Substitutions in a nanobody against an NTF2 fold immunity protein

The nanobody covered a set of strands and adjoining loops on an NTF2 fold immunity protein from the Chryseobacterium group, a surface where aromatic side chains lay among charged and polar ones. All structures and binding outcomes described here were predicted from modeled complexes, and none was measured.

Target sequence: MKIYLFFLLIVLSCNKKEEVSKYNYQNLSGQEKSQKAIEIAEEKFNEVYGKETMAKEQPLKAKKINDSVWFVSGTFNSKGFGGVAFGEVDVKNQRVIKYSHGE

Starting nanobody: QVQLVESGGRLVQTGGSLRLSCAASGDTSNIALTGWFRQAPGKEREFVAAITRDDLGKYYADSVAGRFTISRDNAKNTVALQMNSLKPEDTAIYYCAAVPWGKTGSTYRYWGQGTQVTVSS

Predicted starting complex, target first:
């Protein structure tokens, strides 16, 4: 059935993308994990707060919390503190655990 | 709900030091950022310093940078403000405030009652 084959290919493509995104976490250096945390957080912050807002809060910086979780935050660059995005990122599972934006 | 209680405000002389404490109770795991604000008579409330839940983000107003240090003791659910080299212009009511975790409209939602700091000549 052509419909079932097409649906299966879509599912396999999504799973393949997720599998590739795991990228042998155990083989990443600390610096590579830190950079990956920034990339994961930036994507979420852009989605939630918008690219224009996040451009004002660059650069993002990451700091290790434990073996799989990094804290990521933006930079306060505005007079009187225009706010900054920050959150906790699970780099092993490639997701933002929680986040906020101080105004 | 989160409750914040400041302590440690008192009279000190110019050049002196003072340590303020902010004790948090209630749903403290929901706190993402804790900050200090101050308000002098006849002036607008102004930002002083803030610290994120994980101690990794610390932020200071230019007027206090290098003189004040913010720190957190998560085991005691307290945030401290160490104030050194105090000046008369640091005289104000100091408020502790907190921002919860959340994706939109985050702001300092929880406020303490304030503690008076007076810096004399």
């Amino acid at each position: 059935m052509k419909i079932y084959l097409f649906f299966l290919l879509i599912v396999l493509s999504c799973n393949k993308k997720e599998e590739v995104s795991k990228y042998n976490y155990q083989n990443l250096s600390g610096q590579e994990k830190s950079q990956k945390a920034i990339e994961i957080a930036e994507e979420k912050f852009n989605e939630v707060y918008g690219k224009e807002t996040m451009a004002k809060e660059q650069p993002l910086k990451a700091k290790k919390i434990n073996d799989s979780v990094w804290f990521v935050s933006g930079t306060f660059n505005s007079k009187g503190f225009g706010g900054v995005a920050f959150g906790e990122v699970d780099v092993k599972n490639q997701r933002v655990i929680k986040y906020s934006h101080g105004e | 709900q989160v409750q914040l209680v400041e302590s440690g405000g008192r009279l000190v002389q110019t050049g002196g030091s003072l340590r303020l404490s902010c004790a948090a109770s209630g749903d403290t795991s929901n706190i993402a950022l804790t900050g200090w604000f101050r308000q002098a008579p006849g002036k607008e409330r102004e930002f002083v310093a803030a610290i994120t839940r994980d101690d990794l983000g610390k932020y200071y107003a230019d007027s206090v940078a290098g003189r004040f240090t913010i720190s957190r003791d998560n085991a005691k659910n307290t945030v401290a403000l160490q104030m050194n080299s105090l000046k008369p212009e640091d005289t104000a009511i100091y408020y502790c405030a907190a921002v919860p975790w959340g994706k939109t409209g985050s702001t300092y939602r929880y406020w303490g009652q304030g503690t008076q700091v007076t810096v004399s000549s």

Numbering runs sequentially along each chain, and residues belong to the binder unless marked as the target's. At the start, CDR1 rested on target F86, CDR2 covered the area around target F71, and CDR3 ran along target K98 to S100. Each trial modified the incumbent, the best design so far.

1. In the modeled complex, the L33M/T107G variant bound more favorably than the starting design and became the incumbent. In CDR1, methionine kept leucine's contact with target F86. In CDR3, T107 had no stable partner, whereas glycine formed a backbone hydrogen bond with target H101. Glycine's flexibility may have allowed this pairing, though neither substitution was tested alone.

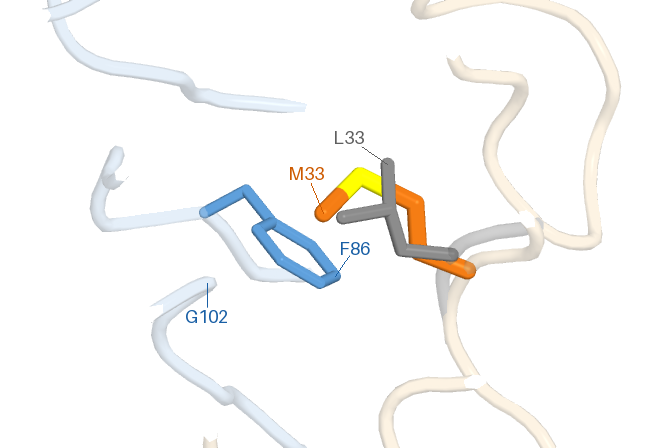
L33M beside target F86 and G102, with the old side chain gray, the new one orange and target residues blue. Only one of the repeated predictions is pictured each time, with dashes for its possible hydrogen bonds; the text goes by what most predictions agree on, which may be fewer bonds.

2. The L56V/K103P variant was predicted to be neither stronger nor weaker than the incumbent, which stayed. In CDR2, valine still lay against target K63 and F71 but lost the backbone hydrogen bond to the former. In CDR3, proline only grazed target Y99, where lysine had packed.

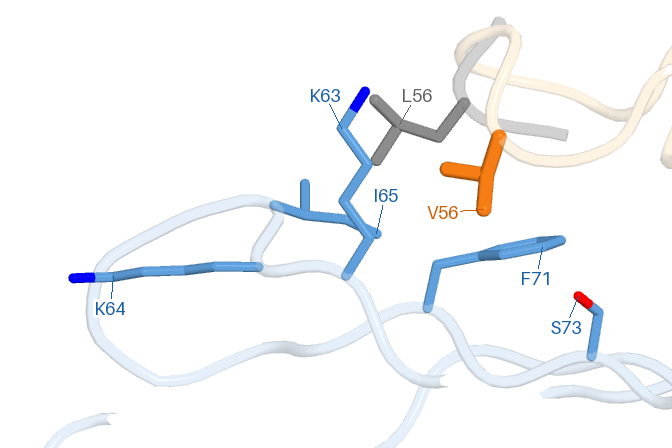
L56V near target K63, I65 and F71.

3. With T52S, L56V, V99R and K103R, predicted binding ended up far worse. No reliable pose emerged, leaving no contacts to explain why. V99 in CDR3 had sat close to target F86 and S100, possibly with too little room for a long, charged arginine.

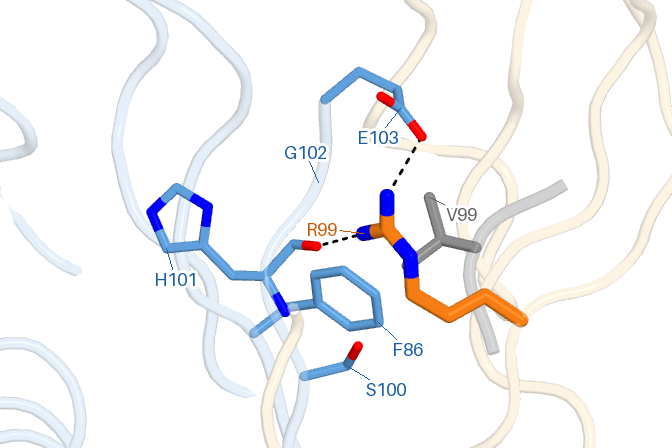
V99R near target F86, S100 and H101.

4. After L56D and Y59L, the binder was expected to hold on more loosely than the incumbent. Aspartate, poorly suited to nonpolar packing, gave up target K63 and F71. Elsewhere in CDR2, L59 kept target F76 but lost target V84 and, lacking a hydroxyl, the hydrogen bond to target S73.

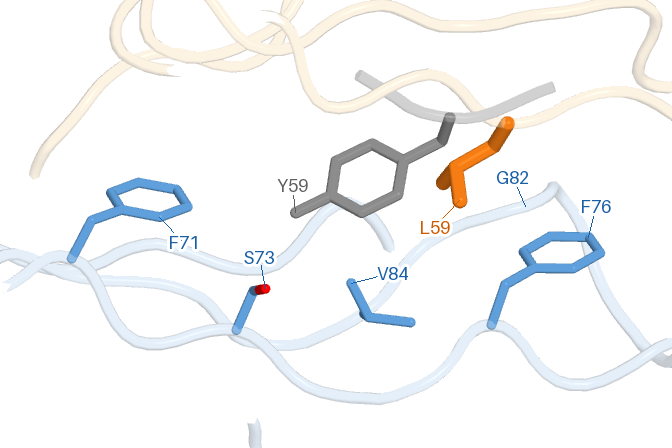
Y59L near target S73, F76 and V84.

5. A32I with G102Q was computed to be highly unfavorable for binding, and the binder could not be placed reliably. A32 in CDR1 had touched target F86, while G102 in CDR3 had paired with the backbone of target Y99. Added bulk at either site may have disturbed the fit.

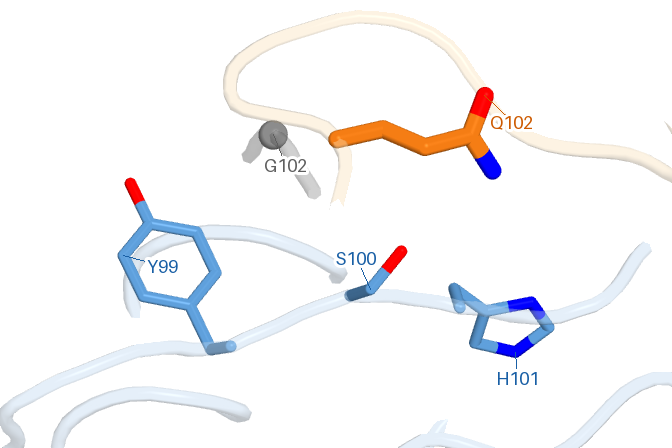
G102Q beside target Y99, S100 and H101.

6. M33I and G102V made the binder inferior to the incumbent in predicted binding. Isoleucine still met target F86, valine kept the backbone bond to target Y99, and V99 gained packing against target F86 and G102. These contacts did not explain the decline.

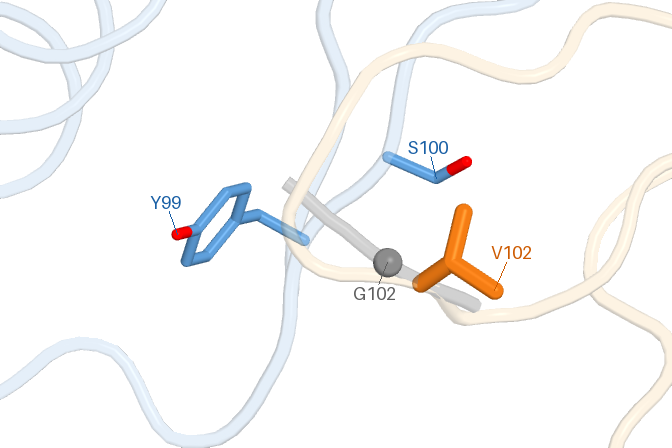
G102V beside target Y99 and S100.

7. In the modeling, the A32W/V99Q variant bound far less favorably than the incumbent and had no dependable pose. Both original residues bordered target F86, whose surroundings may not accept a bulky indole or a polar amide.

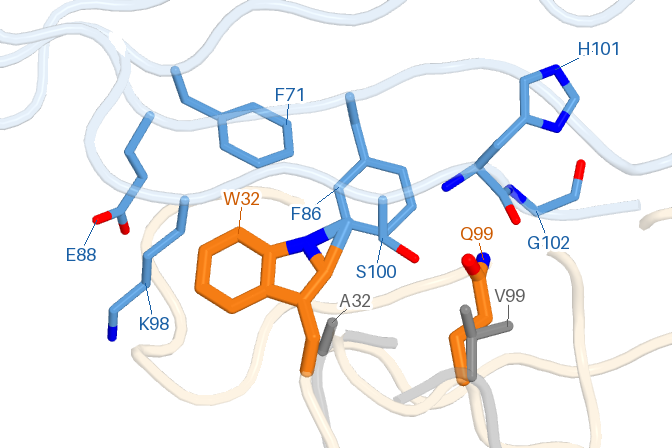
A32W and V99Q near target F86, E88 and S100.

8. The G107L/Y108N variant was predicted to be the weaker binder. Leucine lost glycine's backbone bond to target H101, and asparagine lost tyrosine's packing against target F81. The hydrogen bond from S106 to target S100 also disappeared, suggesting that this stretch of CDR3 had loosened.

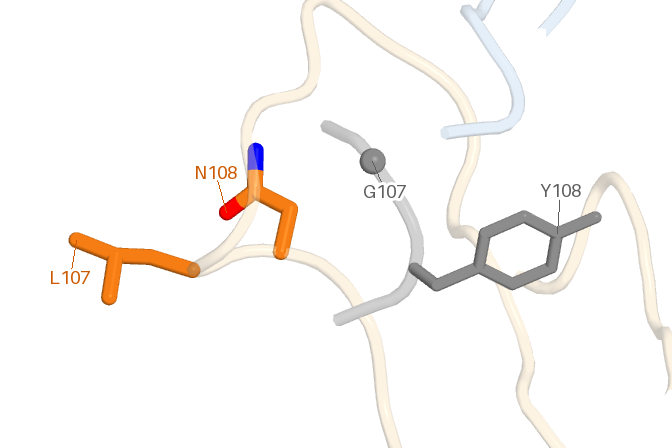
G107L and Y108N, with the old binder laid onto the new pose.

9. With D54S, L56V, K103P and G105D, predicted binding ended up better, and this variant became the incumbent. S54 in CDR2 removed a negative charge near target E88 and touched target I65. V56 kept leucine's contacts and added target I65, P103 rested on target Y99, and D105 brushed target S100 where glycine had no steady partner. V99 gained target F86, while S106 exchanged its bond to target S100 for packing on target H101 and a bond to the target E103 backbone. Since L56V/K103P had been neutral, relief of charge repulsion was a plausible cause, but D54S was never isolated.

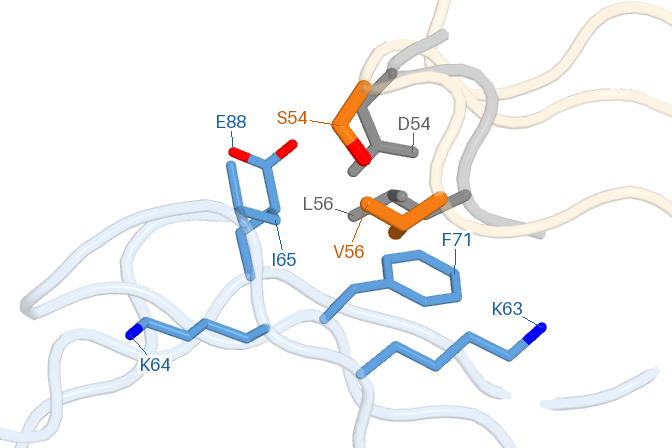
L56V and D54S near target K63, I65, F71 and E88.

10. After V56I, Y59I, P100L and G107N, the modeled binder held on far more loosely than the incumbent. L100 preserved the backbone bond to target S100, but I56 retained only target I65. I59 lost the hydrogen bond to target S73, N107 lost that to target H101, and contacts made by S54 and S106 went too.

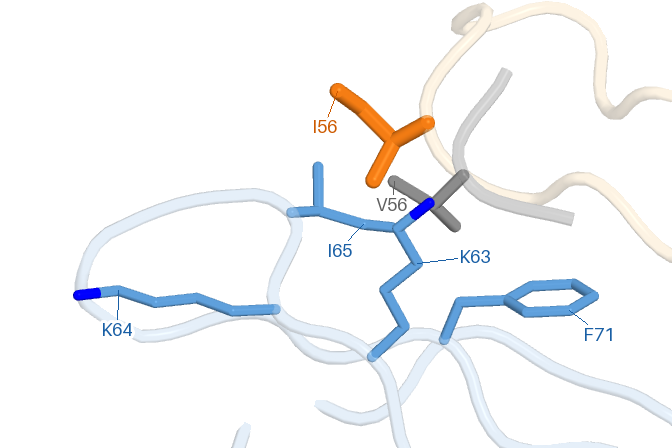
V56I near target K63, I65 and F71.

11. Y59L with G107A was predicted to be highly unfavorable. Leucine lost the bond to target S73, and alanine touched target E103 instead of pairing with target H101. Framework F47 also left target F81. Even a methyl group may be too much at position 107, although Y59L could share the blame.

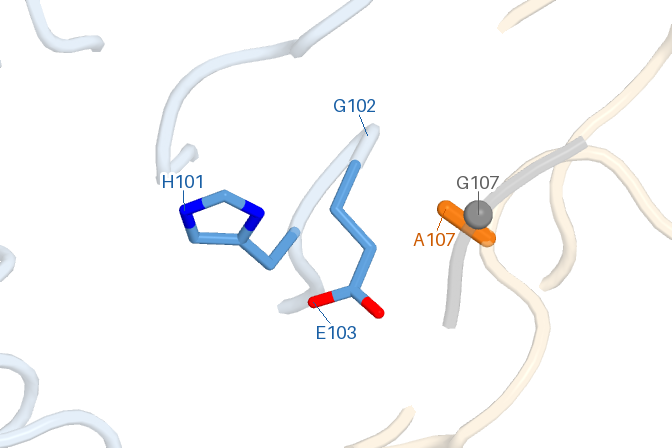
G107A beside target H101, G102 and E103.

12. V56W, Y59F, W101E and G107Y left the binder far inferior in computed binding, without a credible pose. W101 in CDR3 had spanned target F86, E88, K98 and Y99. Glutamate would sacrifice that broad surface and bring like charge toward target E88, but its share of the loss was unknown.

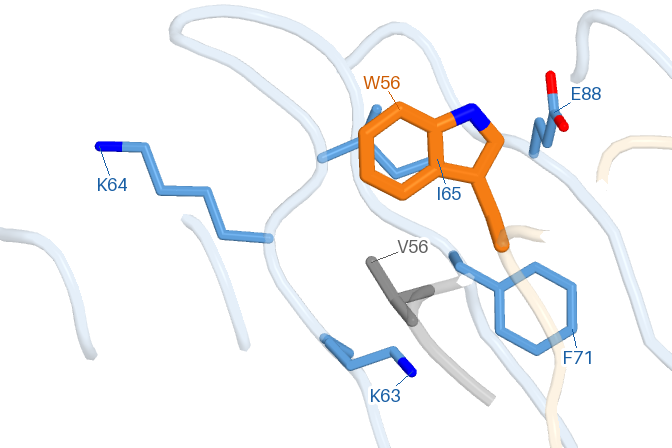
V56W near target K63, I65 and F71.

13. In the modeled complex, the T52I/G57I/S106P/G107E variant bound far less favorably, and its pose shifted. I52 kept target F71, and I57 gained packing against target K63 and F71 as V56 lost the former. P106 and E107 forfeited the hydrogen bonds to target E103 and H101, respectively. The new packing apparently could not compensate.

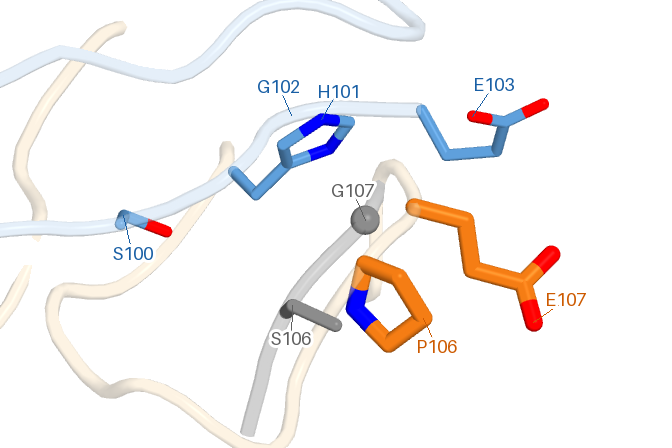
S106P and G107E near target H101 and E103.

14. The K58T/S106R variant was predicted to be much the weaker binder. Position 58 in CDR2 went from no stable contact to skimming target K63. Arginine lost serine's packing on target H101 and its bond to target E103. That loss seemed the likelier cause, and a new backbone bond from P103 to target Y49 did not offset it.

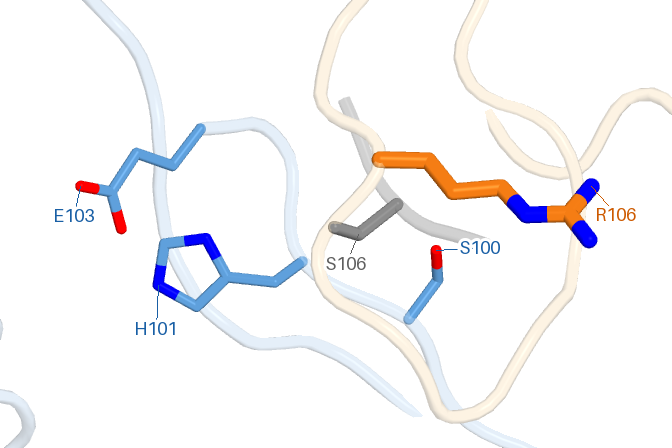
S106R near target S100, H101 and E103.

15. With S54A, G102R, P103G and S106Y, computed binding ended up far worse. A54 touched target F71 in place of target I65, and R102 kept the backbone bond to target Y99 while adding packing. However, G103 lost target Y99 and Y106 lost the bond to target E103, again suggesting that serine suited position 106.

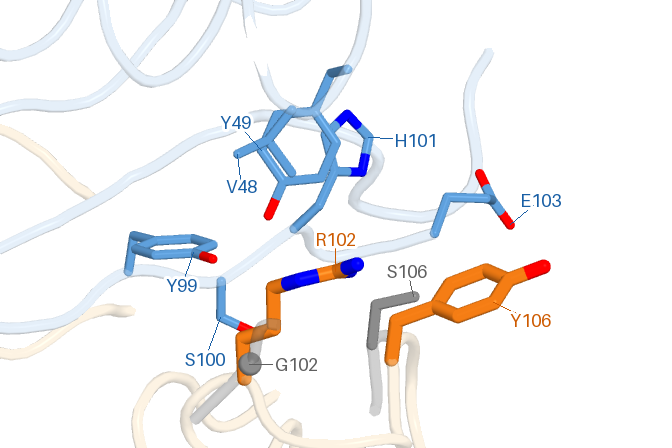
G102R and S106Y near target V48, Y99, H101 and E103.

16. After A32W and G102Q, the binder was expected to hold on far more loosely, and no trustworthy pose was found. Each substitution had appeared in an earlier variant with the same fate, consistent with limited room beside target F86 or Y99.

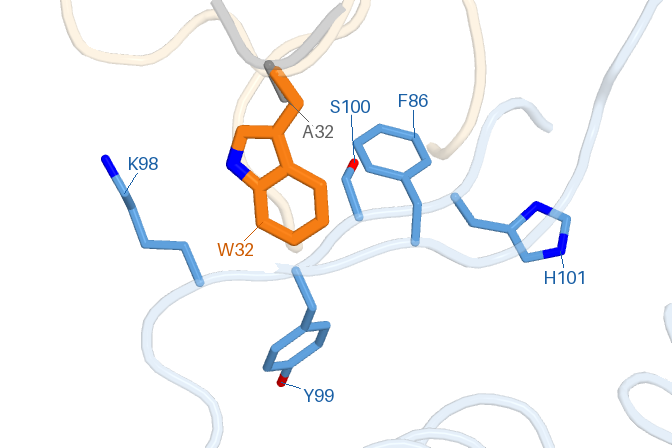
A32W near target F86 and K98, with the variant laid onto the earlier design's pose.

17. M33V with Y59V was computed to be strongly unfavorable. V33 kept target F86, V59 met target F76, and both reached target F81. Yet the hydrogen bonds from Y59 to target S73 and from S106 to target E103 vanished, and nonpolar contact seemed a poor replacement.

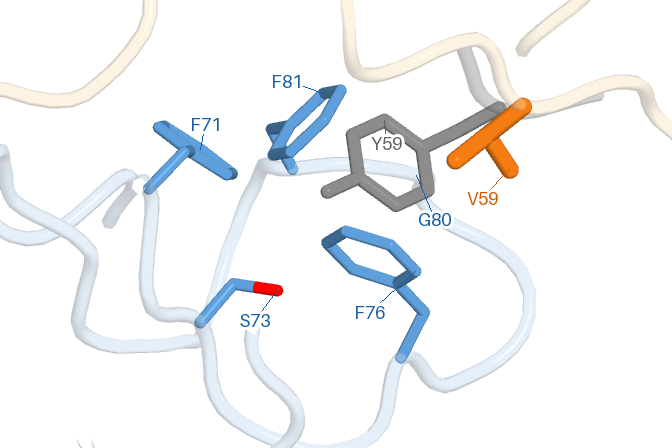
Y59V near target S73, F76 and F81.

18. S54N, V56D, V99I and P103V made the binder far inferior in predicted binding. N54 hydrogen-bonded to target E88 and I99 added target G102, but V103 only grazed target Y99. D56 lost valine's packing and backbone bond, suggesting, as in trial 4, that a carboxylate was ill suited to the patch around target F71.

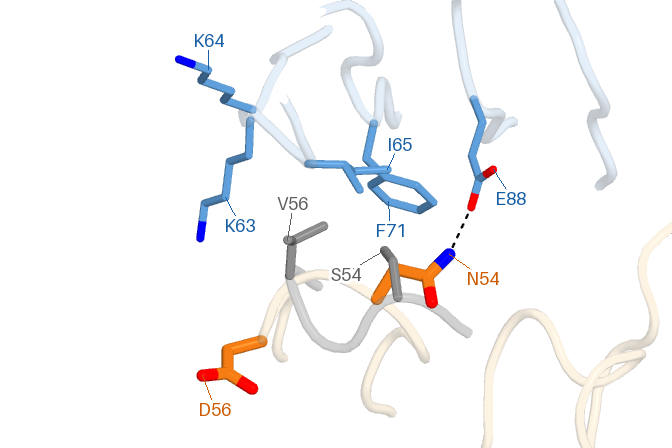
V56D and S54N near target K63, I65, F71 and E88.

The best design came from trial 9 and carried L33M, D54S, L56V, K103P, G105D and T107G. It was predicted to bind far better than the start, with moderate confidence in its modeled interface.

Final nanobody: QVQLVESGGRLVQTGGSLRLSCAASGDTSNIAMTGWFRQAPGKEREFVAAITRSDVGKYYADSVAGRFTISRDNAKNTVALQMNSLKPEDTAIYYCAAVPWGPTDSGYRYWGQGTQVTVSS

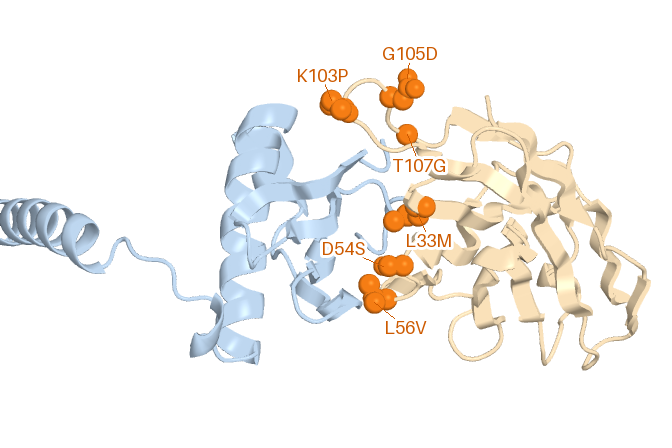
The final complex, with the target pale blue, the binder pale orange and side chains that differ from the start as orange spheres.

Because substitutions always came in groups, preferences at single positions remain inferences. The predictions favored nonpolar cover for the target's aromatic residues: small A32, M33, V99 and broad W101 around target F86, framework F37 and F47 on target F81, and compact T52 with valine or leucine at 56 on target F71. They also favored uncharged serine at 54 near target E88, and tyrosine at 59 to bond with target S73. In CDR3, they favored glycines at 102 and 107 pairing with target Y99 and H101, the P100 backbone bonding to target S100, and serine at 106 reaching target E103. They argued against bulk at 32, 102, 106 or 107, aspartate at 56, aliphatic residues at 59, and polar or charged residues at 99.